# Fitting a nanobody to an ArsR-type helix-turn-helix protein

A histidine sits on a helix of the target, an HTH arsR-type domain-containing protein, in a site that mixes hydrophobic and charged side chains. The binder is a 117-residue nanobody.

Target sequence: MKTHTAPQKIDVDAIHKALANPLRREILGWLKNPSEHFSDQDFPLDYGVCAGKFEGRCGLSQSTVSVHLAALQRAGLVTSKRVGQWVFFKRNEAVIQAFIEHLNAEF

Starting nanobody: QLQLVESGGGLVQAGGSLRLSCTASGSSLAMGWFRQGPGKEREFVAVISIKSGTTYYVDSVKGRFTISRDNAKNTLYLQMNSLKSEDTAVYYCAAYAIEGGFLVIYWGKGTRVTVSS

The predicted pose of the binder on its target:
Amino acid sequence: MKTHTAPQKIDVDAIHKALANPLRREILGWLKNPSEHFSDQDFPLDYGVCAGKFEGRCGLSQSTVSVHLAALQRAGLVTSKRVGQWVFFKRNEAVIQAFIEHLNAEF
Amino acid sequence: QLQLVESGGGLVQAGGSLRLSCTASGSSLAMGWFRQGPGKEREFVAVISIKSGTTYYVDSVKGRFTISRDNAKNTLYLQMNSLKSEDTAVYYCAAYAIEGGFLVIYWGKGTRVTVSS
């Protein structure tokens, strides 16, 4: 049974731009199964994945990873949660599903 | 693996027209065009839904570019009218698909468009 709520608004241009970069697509993939990729995180994965874990996995600088996470967040493809001094990222499944529906033209 | 082959790029005068084509080896949710100008990041141009035919364009090309598709030939087109020098770029065909539960984007090799003033 489908619930009828206000349509999820998306920024199509920002999403297309964010998805043009292969690392940003990989980050989204890792976040789909965070327990598989980030099992060494001390904090509960219910919070999301801590920003620092992406640096270790990518072998890239903090500033480089931060640019990619910011692009995903501006596109709405991830959300962040601050807990103390740490920031955690999750996939935004509502936006991702809305984008898939936009591509199928059920919008 | 979905393969995309673009064609139709070339040199054209400002104000002129050009039609790009892209043939695809398989099916997808949607197909589109991106472009990358000199010294710039790749940017979105237009997309068409394979099922519905609904289109979406970046503002800078609205009214000048038309994306369309021939489903029988599995071929994507971009009709570019009223071309400007800022349209100079390599144009990439893209196809959006779901594989193993993930959104995947396939890319062509690109076709160069040069607009001379």
């Amino acid at each position: 049974m489908k619930t009828h709520t206000a349509p999820q608004k998306i920024d199509v241009d920002a999403i297309h731009k964010a998805l043009a970069n292969p690392l940003r697509r990989e980050i989204l993939g890792w976040l789909k199964n965070p327990s598989e990729h980030f099992s060494d995180q001390d904090f509960p994965l219910d919070y999301g994945v801590c920003a620092g874990k992406f640096e270790g996995r990518c072998g890239l600088s903090q500033s480089t990873v931060s640019v990619h996470l910011a692009a995903l967040q501006r596109a709405g493809l991830v959300t962040s949660k601050r807990v103390g001094q740490w920031v955690f990222f999750k996939r935004n499944e509502a936006v991702i599903q809305a984008f898939i529906e936009h591509l199928n033209a059920e919008f | 693996q979905l393969q995309l082959v673009e064609s139709g790029g070339g040199l054209v005068q400002a104000g002129g027209s050009l039609r790009l084509s892209c043939t695809a080896s398989g099916s997808s949710l949607a197909m589109g065009w991106f472009r990358q100008g000199p010294g710039k990041e790749r940017e979105f141009v237009a997309v068409i839904s394979i099922k519905s035919g609904t289109t979406y364009y970046v503002d800078s090309v609205k009214g000048r570019f038309t994306i369309s598709r021939d489903n029988a030939k599995n071929t994507l087109y971009l009709q570019m009218n009223s071309l400007k020098s800022e349209d100079t770029a390599v144009y990439y065909c893209a196809a959006y698909a779901i594989e193993g539960g993930f959104l995947v984007i396939y890319w062509g090799k690109g076709t160069r468009v040069t607009v001379s003033s």

Every structure and binding effect here is a computed estimate that only experiments could confirm. Numbering runs sequentially along each chain, without an antibody scheme, and mutations always belong to the binder.

## 1. Lys51His + Tyr56Arg

Around binder loop CDR2, Lys51 grazes target Asn104, while Tyr56 rests against target Val12 and His102. Is Lys51His + Tyr56Arg an upgrade over the starting design?

No, it is a predicted downgrade. No reliable pose emerges, and neither mutation can be blamed alone.

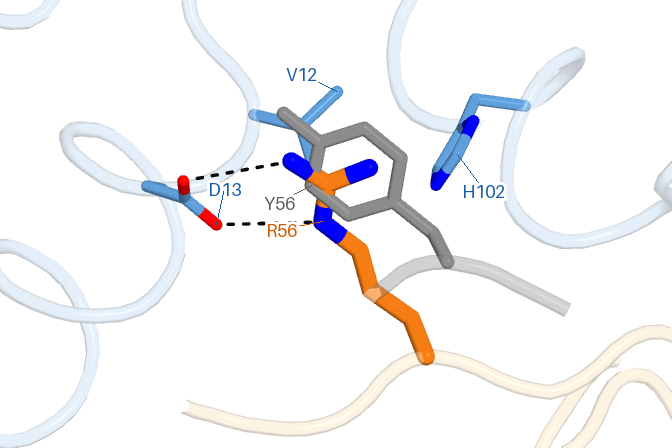
Tyr56Arg, with the old side chain gray, the new one orange, and target Val12, Asp13 and His102 blue. Each close-up shows one of several predicted models, with close polar atoms joined by dashes; the description keeps to bonds found in a majority of the models.

## 2. Tyr56Phe

Tyr56Phe keeps the ring that meets target Val12 and His102 but removes its hydroxyl. Is it worth making?

Probably not; binding is predicted to fall. The hydroxyl may matter here, but with no dependable pose, the contacts cannot explain why.

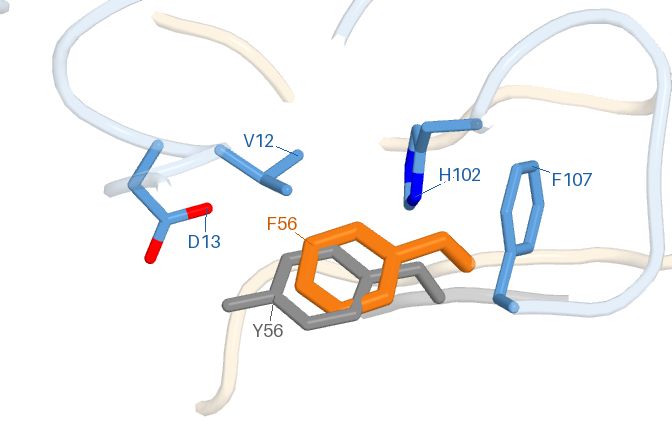
Tyr56Phe beside target Val12, Asp13, His102 and Phe107.

## 3. Ser49Leu + Phe102Tyr

Binder Ser49 hydrogen-bonds to the backbone of target Leu103, and binder Phe102, in CDR3, lies against target Lys32. Does Ser49Leu + Phe102Tyr bind more tightly than the starting design?

No, it is predicted to bind less tightly. Its placement is uncertain. Leucine may be too bulky so near the target backbone, though the tyrosine could also contribute.

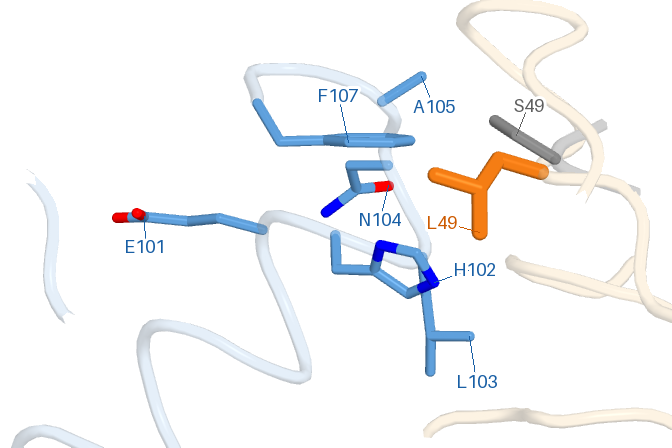
Ser49Leu overlaid on the earlier pose, near target His102, Leu103 and Asn104.

## 4. Tyr96His + Phe102Met

In CDR3, Tyr96 hydrogen-bonds to target His16 and contacts target Phe99 and Leu103, while Phe102 touches target Lys32. Is binding better after Tyr96His + Phe102Met, or not?

It is computed to be worse, with no trustworthy pose, so the starting design stays. A smaller histidine may be unable to span both target helices, but its effect is not isolated.

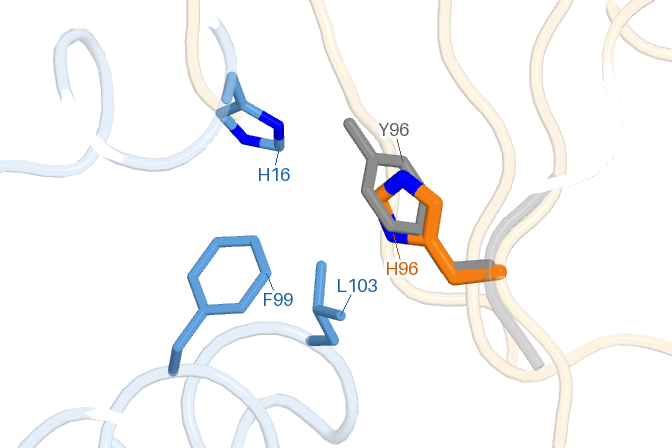
Tyr96His overlaid on the earlier pose, near target His16, Phe99 and Leu103.

## 5. Phe102Asp

Phe102Asp replaces the ring lying against target Lys32 with a short acidic side chain. Is that harmful or helpful?

Very helpful, according to the prediction, and this becomes the best design so far. Binder Asp102 still touches target Lys32 and adds a salt bridge to Arg91 on a target strand. Binder Leu103 gains contact with target Ile100 and Leu103, although some packing around target His16 is lost. Matching a negative charge to this basic patch probably drives the gain.

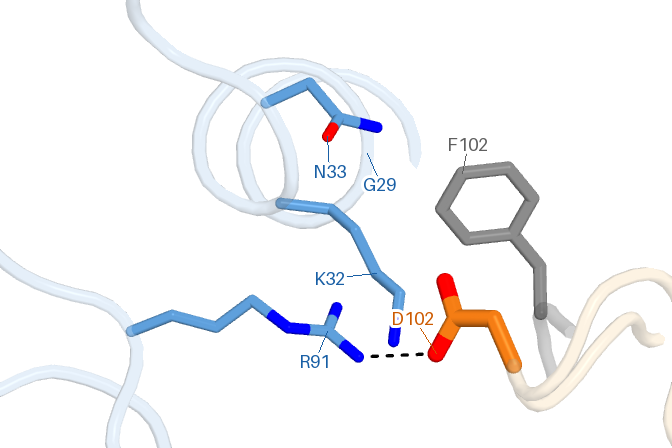
Phe102Asp beside target Lys32, Asn33 and Arg91.

## 6. Leu29His + Tyr96Asn

Leu29, in CDR1, contacts target Leu103 and Asn104, and binder Tyr96 links target His16, Phe99 and Leu103. What is the expected outcome of Leu29His + Tyr96Asn?

Probably greatly diminished binding. No convincing complex emerges. Both replacements are more polar and may cover target Leu103 poorly.

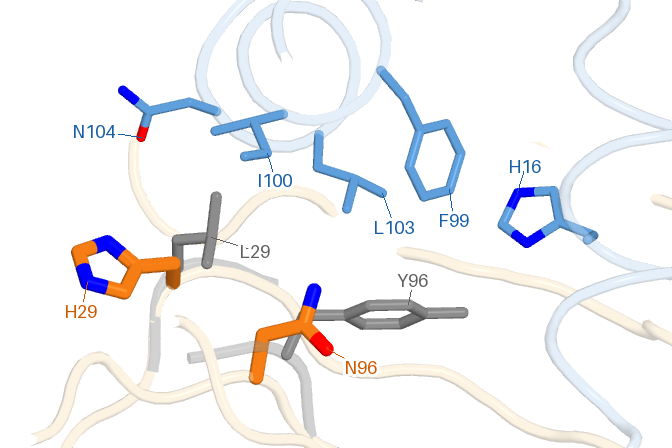
Leu29His + Tyr96Asn overlaid on the earlier pose, near target His16, Phe99, Leu103 and Asn104.

## 7. Ser49Thr + Ser52Arg

Two CDR2 serines hydrogen-bond to the target backbone, Ser49 at target Leu103 and Asn104, and Ser52 at target Ala105. Is Ser49Thr + Ser52Arg an upgrade over the best design so far?

Yes, it is a predicted upgrade, and both mutations are kept. Thr49 nestles against target Leu103, while Arg52 lies along the target's terminal Phe107 and hydrogen-bonds to its backbone. Among other shifts, binder Glu41 and Lys51 gain hydrogen bonds to target Asn21 and Asn104, respectively, and binder Tyr56 loses one to target Asp13. The added methyl, the longer reach, or both may help.

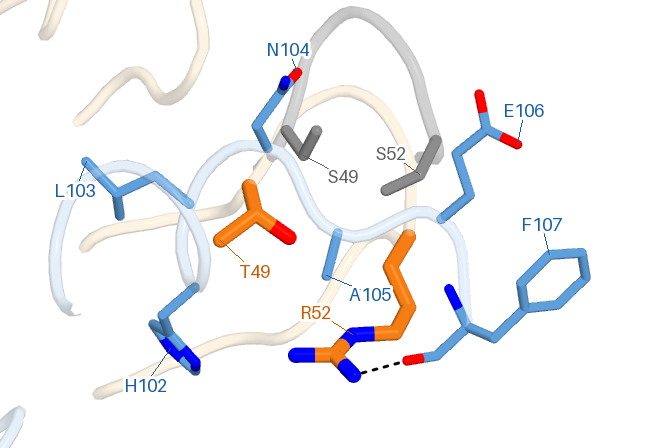
Ser49Thr + Ser52Arg beside target residues His102 through Phe107.

## 8. Ile50Thr + Asp102Phe

Binder Ile50 has no lasting target contact, while binder Asp102 now forms salt bridges with both target Lys32 and Arg91. Is Ile50Thr + Asp102Phe worth making?

Probably not; binding is predicted to fall sharply, and the pose is unresolved. Restoring phenylalanine likely undoes the gain of trial 5, leaving the threonine's effect unknown.

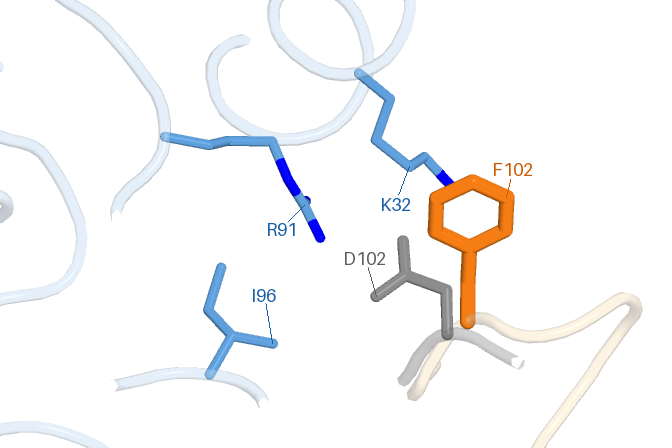
Asp102Phe overlaid on the earlier pose, near target Lys32, Arg91 and Ile96.

## 9. Tyr96Trp + Asp102Val

Binder Tyr96 sits against target His16, Phe99 and Leu103, and binder Asp102 pairs with target Lys32 and Arg91. Does Tyr96Trp + Asp102Val bind more tightly than the best design so far?

No, far less tightly in the prediction. The nanobody adopts a different pose, where Trp96 meets target Val83, Gly84 and Trp86, and Val102 only brushes target Tyr47. Extra bulk, lost charge, or both may disfavor the original site.

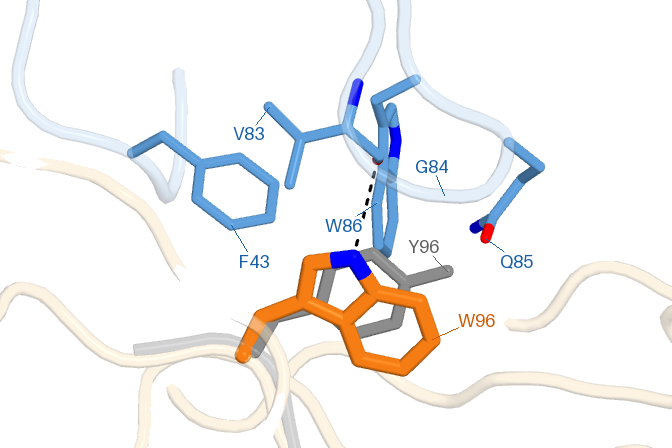
Tyr96Trp with the earlier binder superimposed, near target Val83, Gly84 and Trp86.

## 10. Leu29Trp + Asp102Gln

Binder Leu29 leans on target Leu103 and Asn104, and binder Asp102 holds the basic patch. Is binding better after Leu29Trp + Asp102Gln, or not?

It is predicted to be much worse, with no settled pose. Glutamine cannot form salt bridges, and tryptophan may crowd the target helix; either could be responsible.

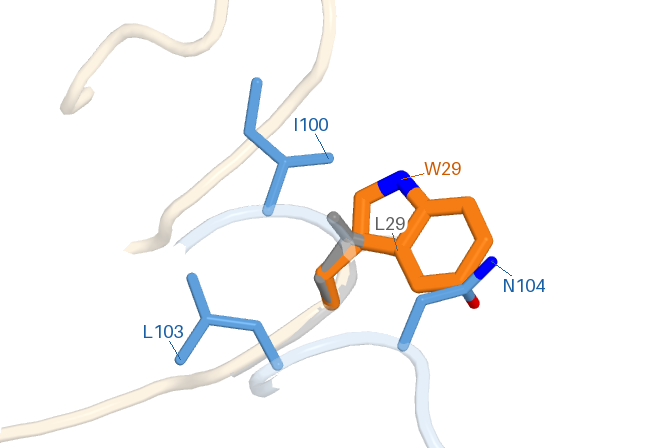
Leu29Trp overlaid on the earlier pose, near target Ile100, Leu103 and Asn104.

## 11. Asp102Ser

Asp102Ser puts a small, neutral, polar residue in place of the partner of target Lys32 and Arg91. Is that harmful or helpful?

Very harmful, by the computed estimate. No reliable pose is found, but this single mutation suggests that polarity alone cannot replace the carboxylate.

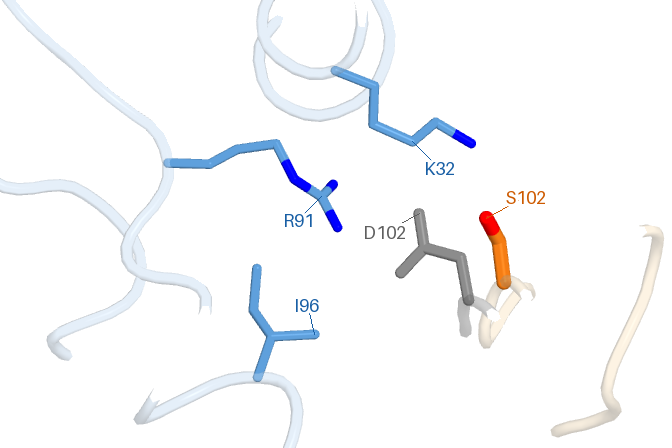
Asp102Ser overlaid on the earlier pose, near target Lys32, Arg91 and Ile96.

## 12. Ala30Asp + Ile105Glu

Ala30 in CDR1 skims target Leu103, and Ile105 in CDR3 contacts target Leu19. What is the expected outcome of Ala30Asp + Ile105Glu?

Probably much weaker binding, with no clear arrangement of the complex. Both acids would face leucines, so the likely cost is shedding water without gaining a positive partner.

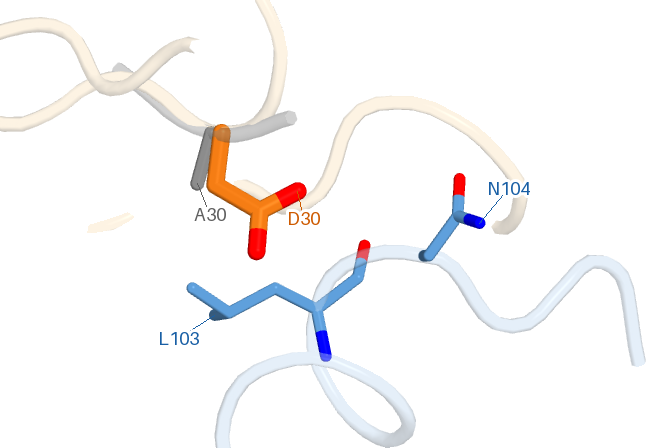
Ala30Asp overlaid on the earlier pose, near target Leu103 and Asn104.

## 13. Glu99Arg + Asp102Tyr

Of these CDR3 acids, Glu99 makes no consistent target contact, while Asp102 bridges target Lys32 and Arg91. Is Glu99Arg + Asp102Tyr an upgrade?

No, it is a large predicted downgrade, without a credible pose. Losing the salt bridges could suffice, and the added positive charge may also repel the basic patch.

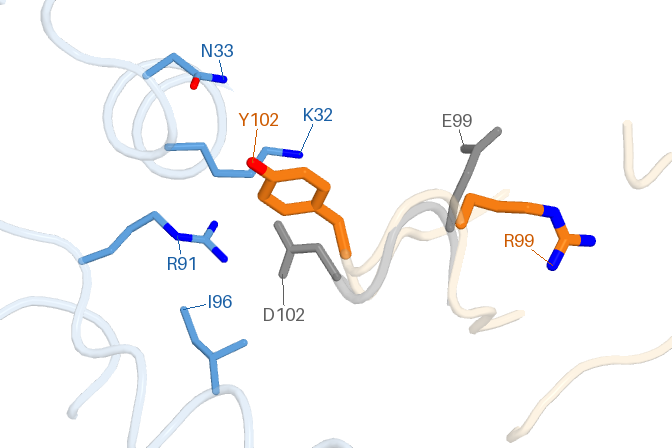
Glu99Arg + Asp102Tyr overlaid on the earlier pose, near target Lys32, Asn33 and Arg91.

## 14. Lys51Ala + Asp102Gln

Binder Lys51 hydrogen-bonds to target Asn104 and forms a salt bridge with target Glu106, while binder Asp102 engages the basic patch. Is Lys51Ala + Asp102Gln worth making?

Probably not; a steep fall in binding is predicted. The nanobody cannot be placed reliably, plausibly because charge pairs vanish at two sites. The lysine's share is unknown.

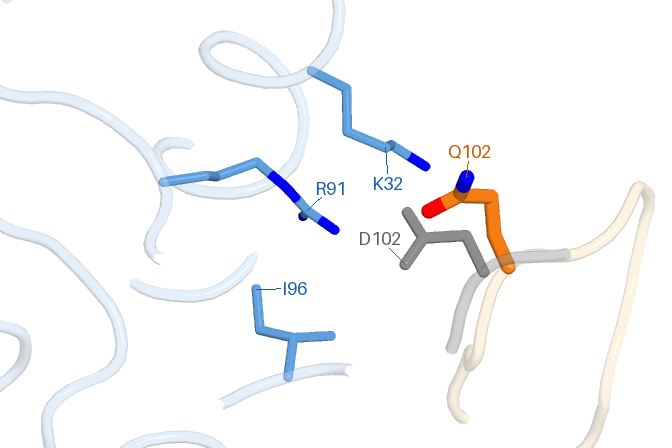
Asp102Gln overlaid on the earlier pose, near target Lys32, Arg91 and Ile96.

## 15. Arg52Lys + Tyr56Ser

Binder Arg52 holds target Phe107, while binder Tyr56 contacts target Val12, His16 and His102, hydrogen-bonding to the last. Does Arg52Lys + Tyr56Ser bind more tightly than the best design so far?

Yes, it is predicted to bind more tightly, and both mutations carry forward. Lys52 lies against target Glu106 and Phe107, and its backbone hydrogen-bonds to that of target Ala105. Ser56 scarcely reaches target Val12, Asp13 and His16. A smaller residue that keeps a hydroxyl may let CDR2 settle against the target's tail, but neither mutation can take sole credit.

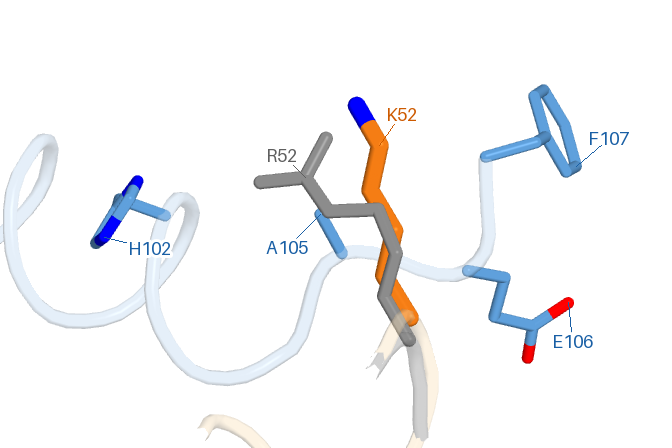
Arg52Lys beside target Ala105, Glu106 and Phe107.

## 16. Leu103Trp

The binder's Leu103, in CDR3, rests on target Phe99 and Ile100. Is enlarging it through Leu103Trp harmful or helpful?

Strongly harmful, the prediction suggests. Tryptophan keeps both contacts and adds target Leu19, Leu28 and Ile96, so the contacts alone do not explain the loss. The large ring may strain the surrounding fit.

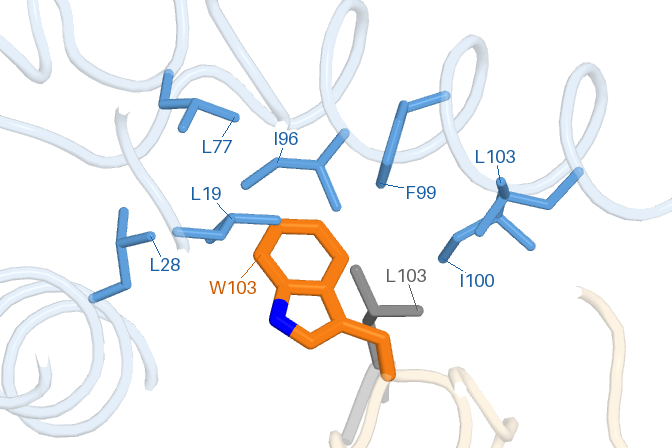
Leu103Trp among target Leu19, Leu28, Ile96, Phe99 and Ile100.

## 17. Ile98Thr

Ile98, in CDR3, touches target Ile100. What is the expected outcome of Ile98Thr?

Probably little change in binding, so isoleucine stays. Threonine, also branched, preserves the contact, which may be enough. Binder Asp102 comes near the similarly charged target Glu93, with no evident net penalty.

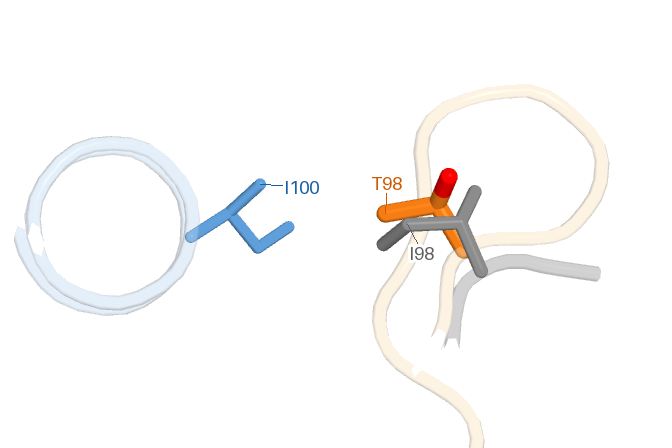
Ile98Thr beside target Ile100.

## What this target wants from a binder

The best design overall comes from trial 15 and carries Ser49Thr + Ser52Lys + Tyr56Ser + Phe102Asp. It is predicted to bind far better than the start, with a confidently modelled interface.

Final nanobody: QLQLVESGGGLVQAGGSLRLSCTASGSSLAMGWFRQGPGKEREFVAVITIKKGTTSYVDSVKGRFTISRDNAKNTLYLQMNSLKSEDTAVYYCAAYAIEGGDLVIYWGKGTRVTVSS

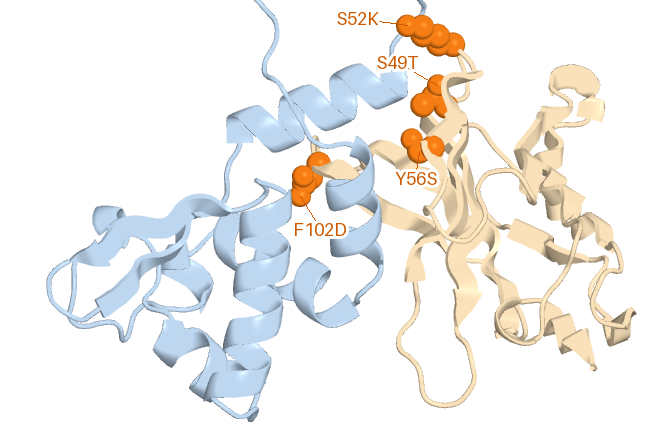
The final complex, with the target pale blue, the binder pale orange, and side chains that differ from the start as orange spheres.

The predictions most clearly favor aspartate at binder position 102, facing target Lys32 and Arg91. Introducing it gives a large gain, and every variant that removes it fares far worse.

They also favor keeping the binder's packing against the helices: Tyr96 on target His16, Phe99 and Leu103, Leu29 on target Leu103, Leu103 on target Phe99 and Ile100, and Ile105 on target Leu19. Of these, only binder position 103 is tested alone. Binder position 98 accepts isoleucine or threonine.

Near the target's tail, the favored binder combines Thr49 for packing, Lys51 opposite target Glu106, long-chained Lys52 along target Phe107, and a small Ser56, all on evidence from paired mutations. The predictions discourage a neutral residue at binder position 102, tryptophan at 103, phenylalanine at 56, and a pair of acids facing the target's leucines.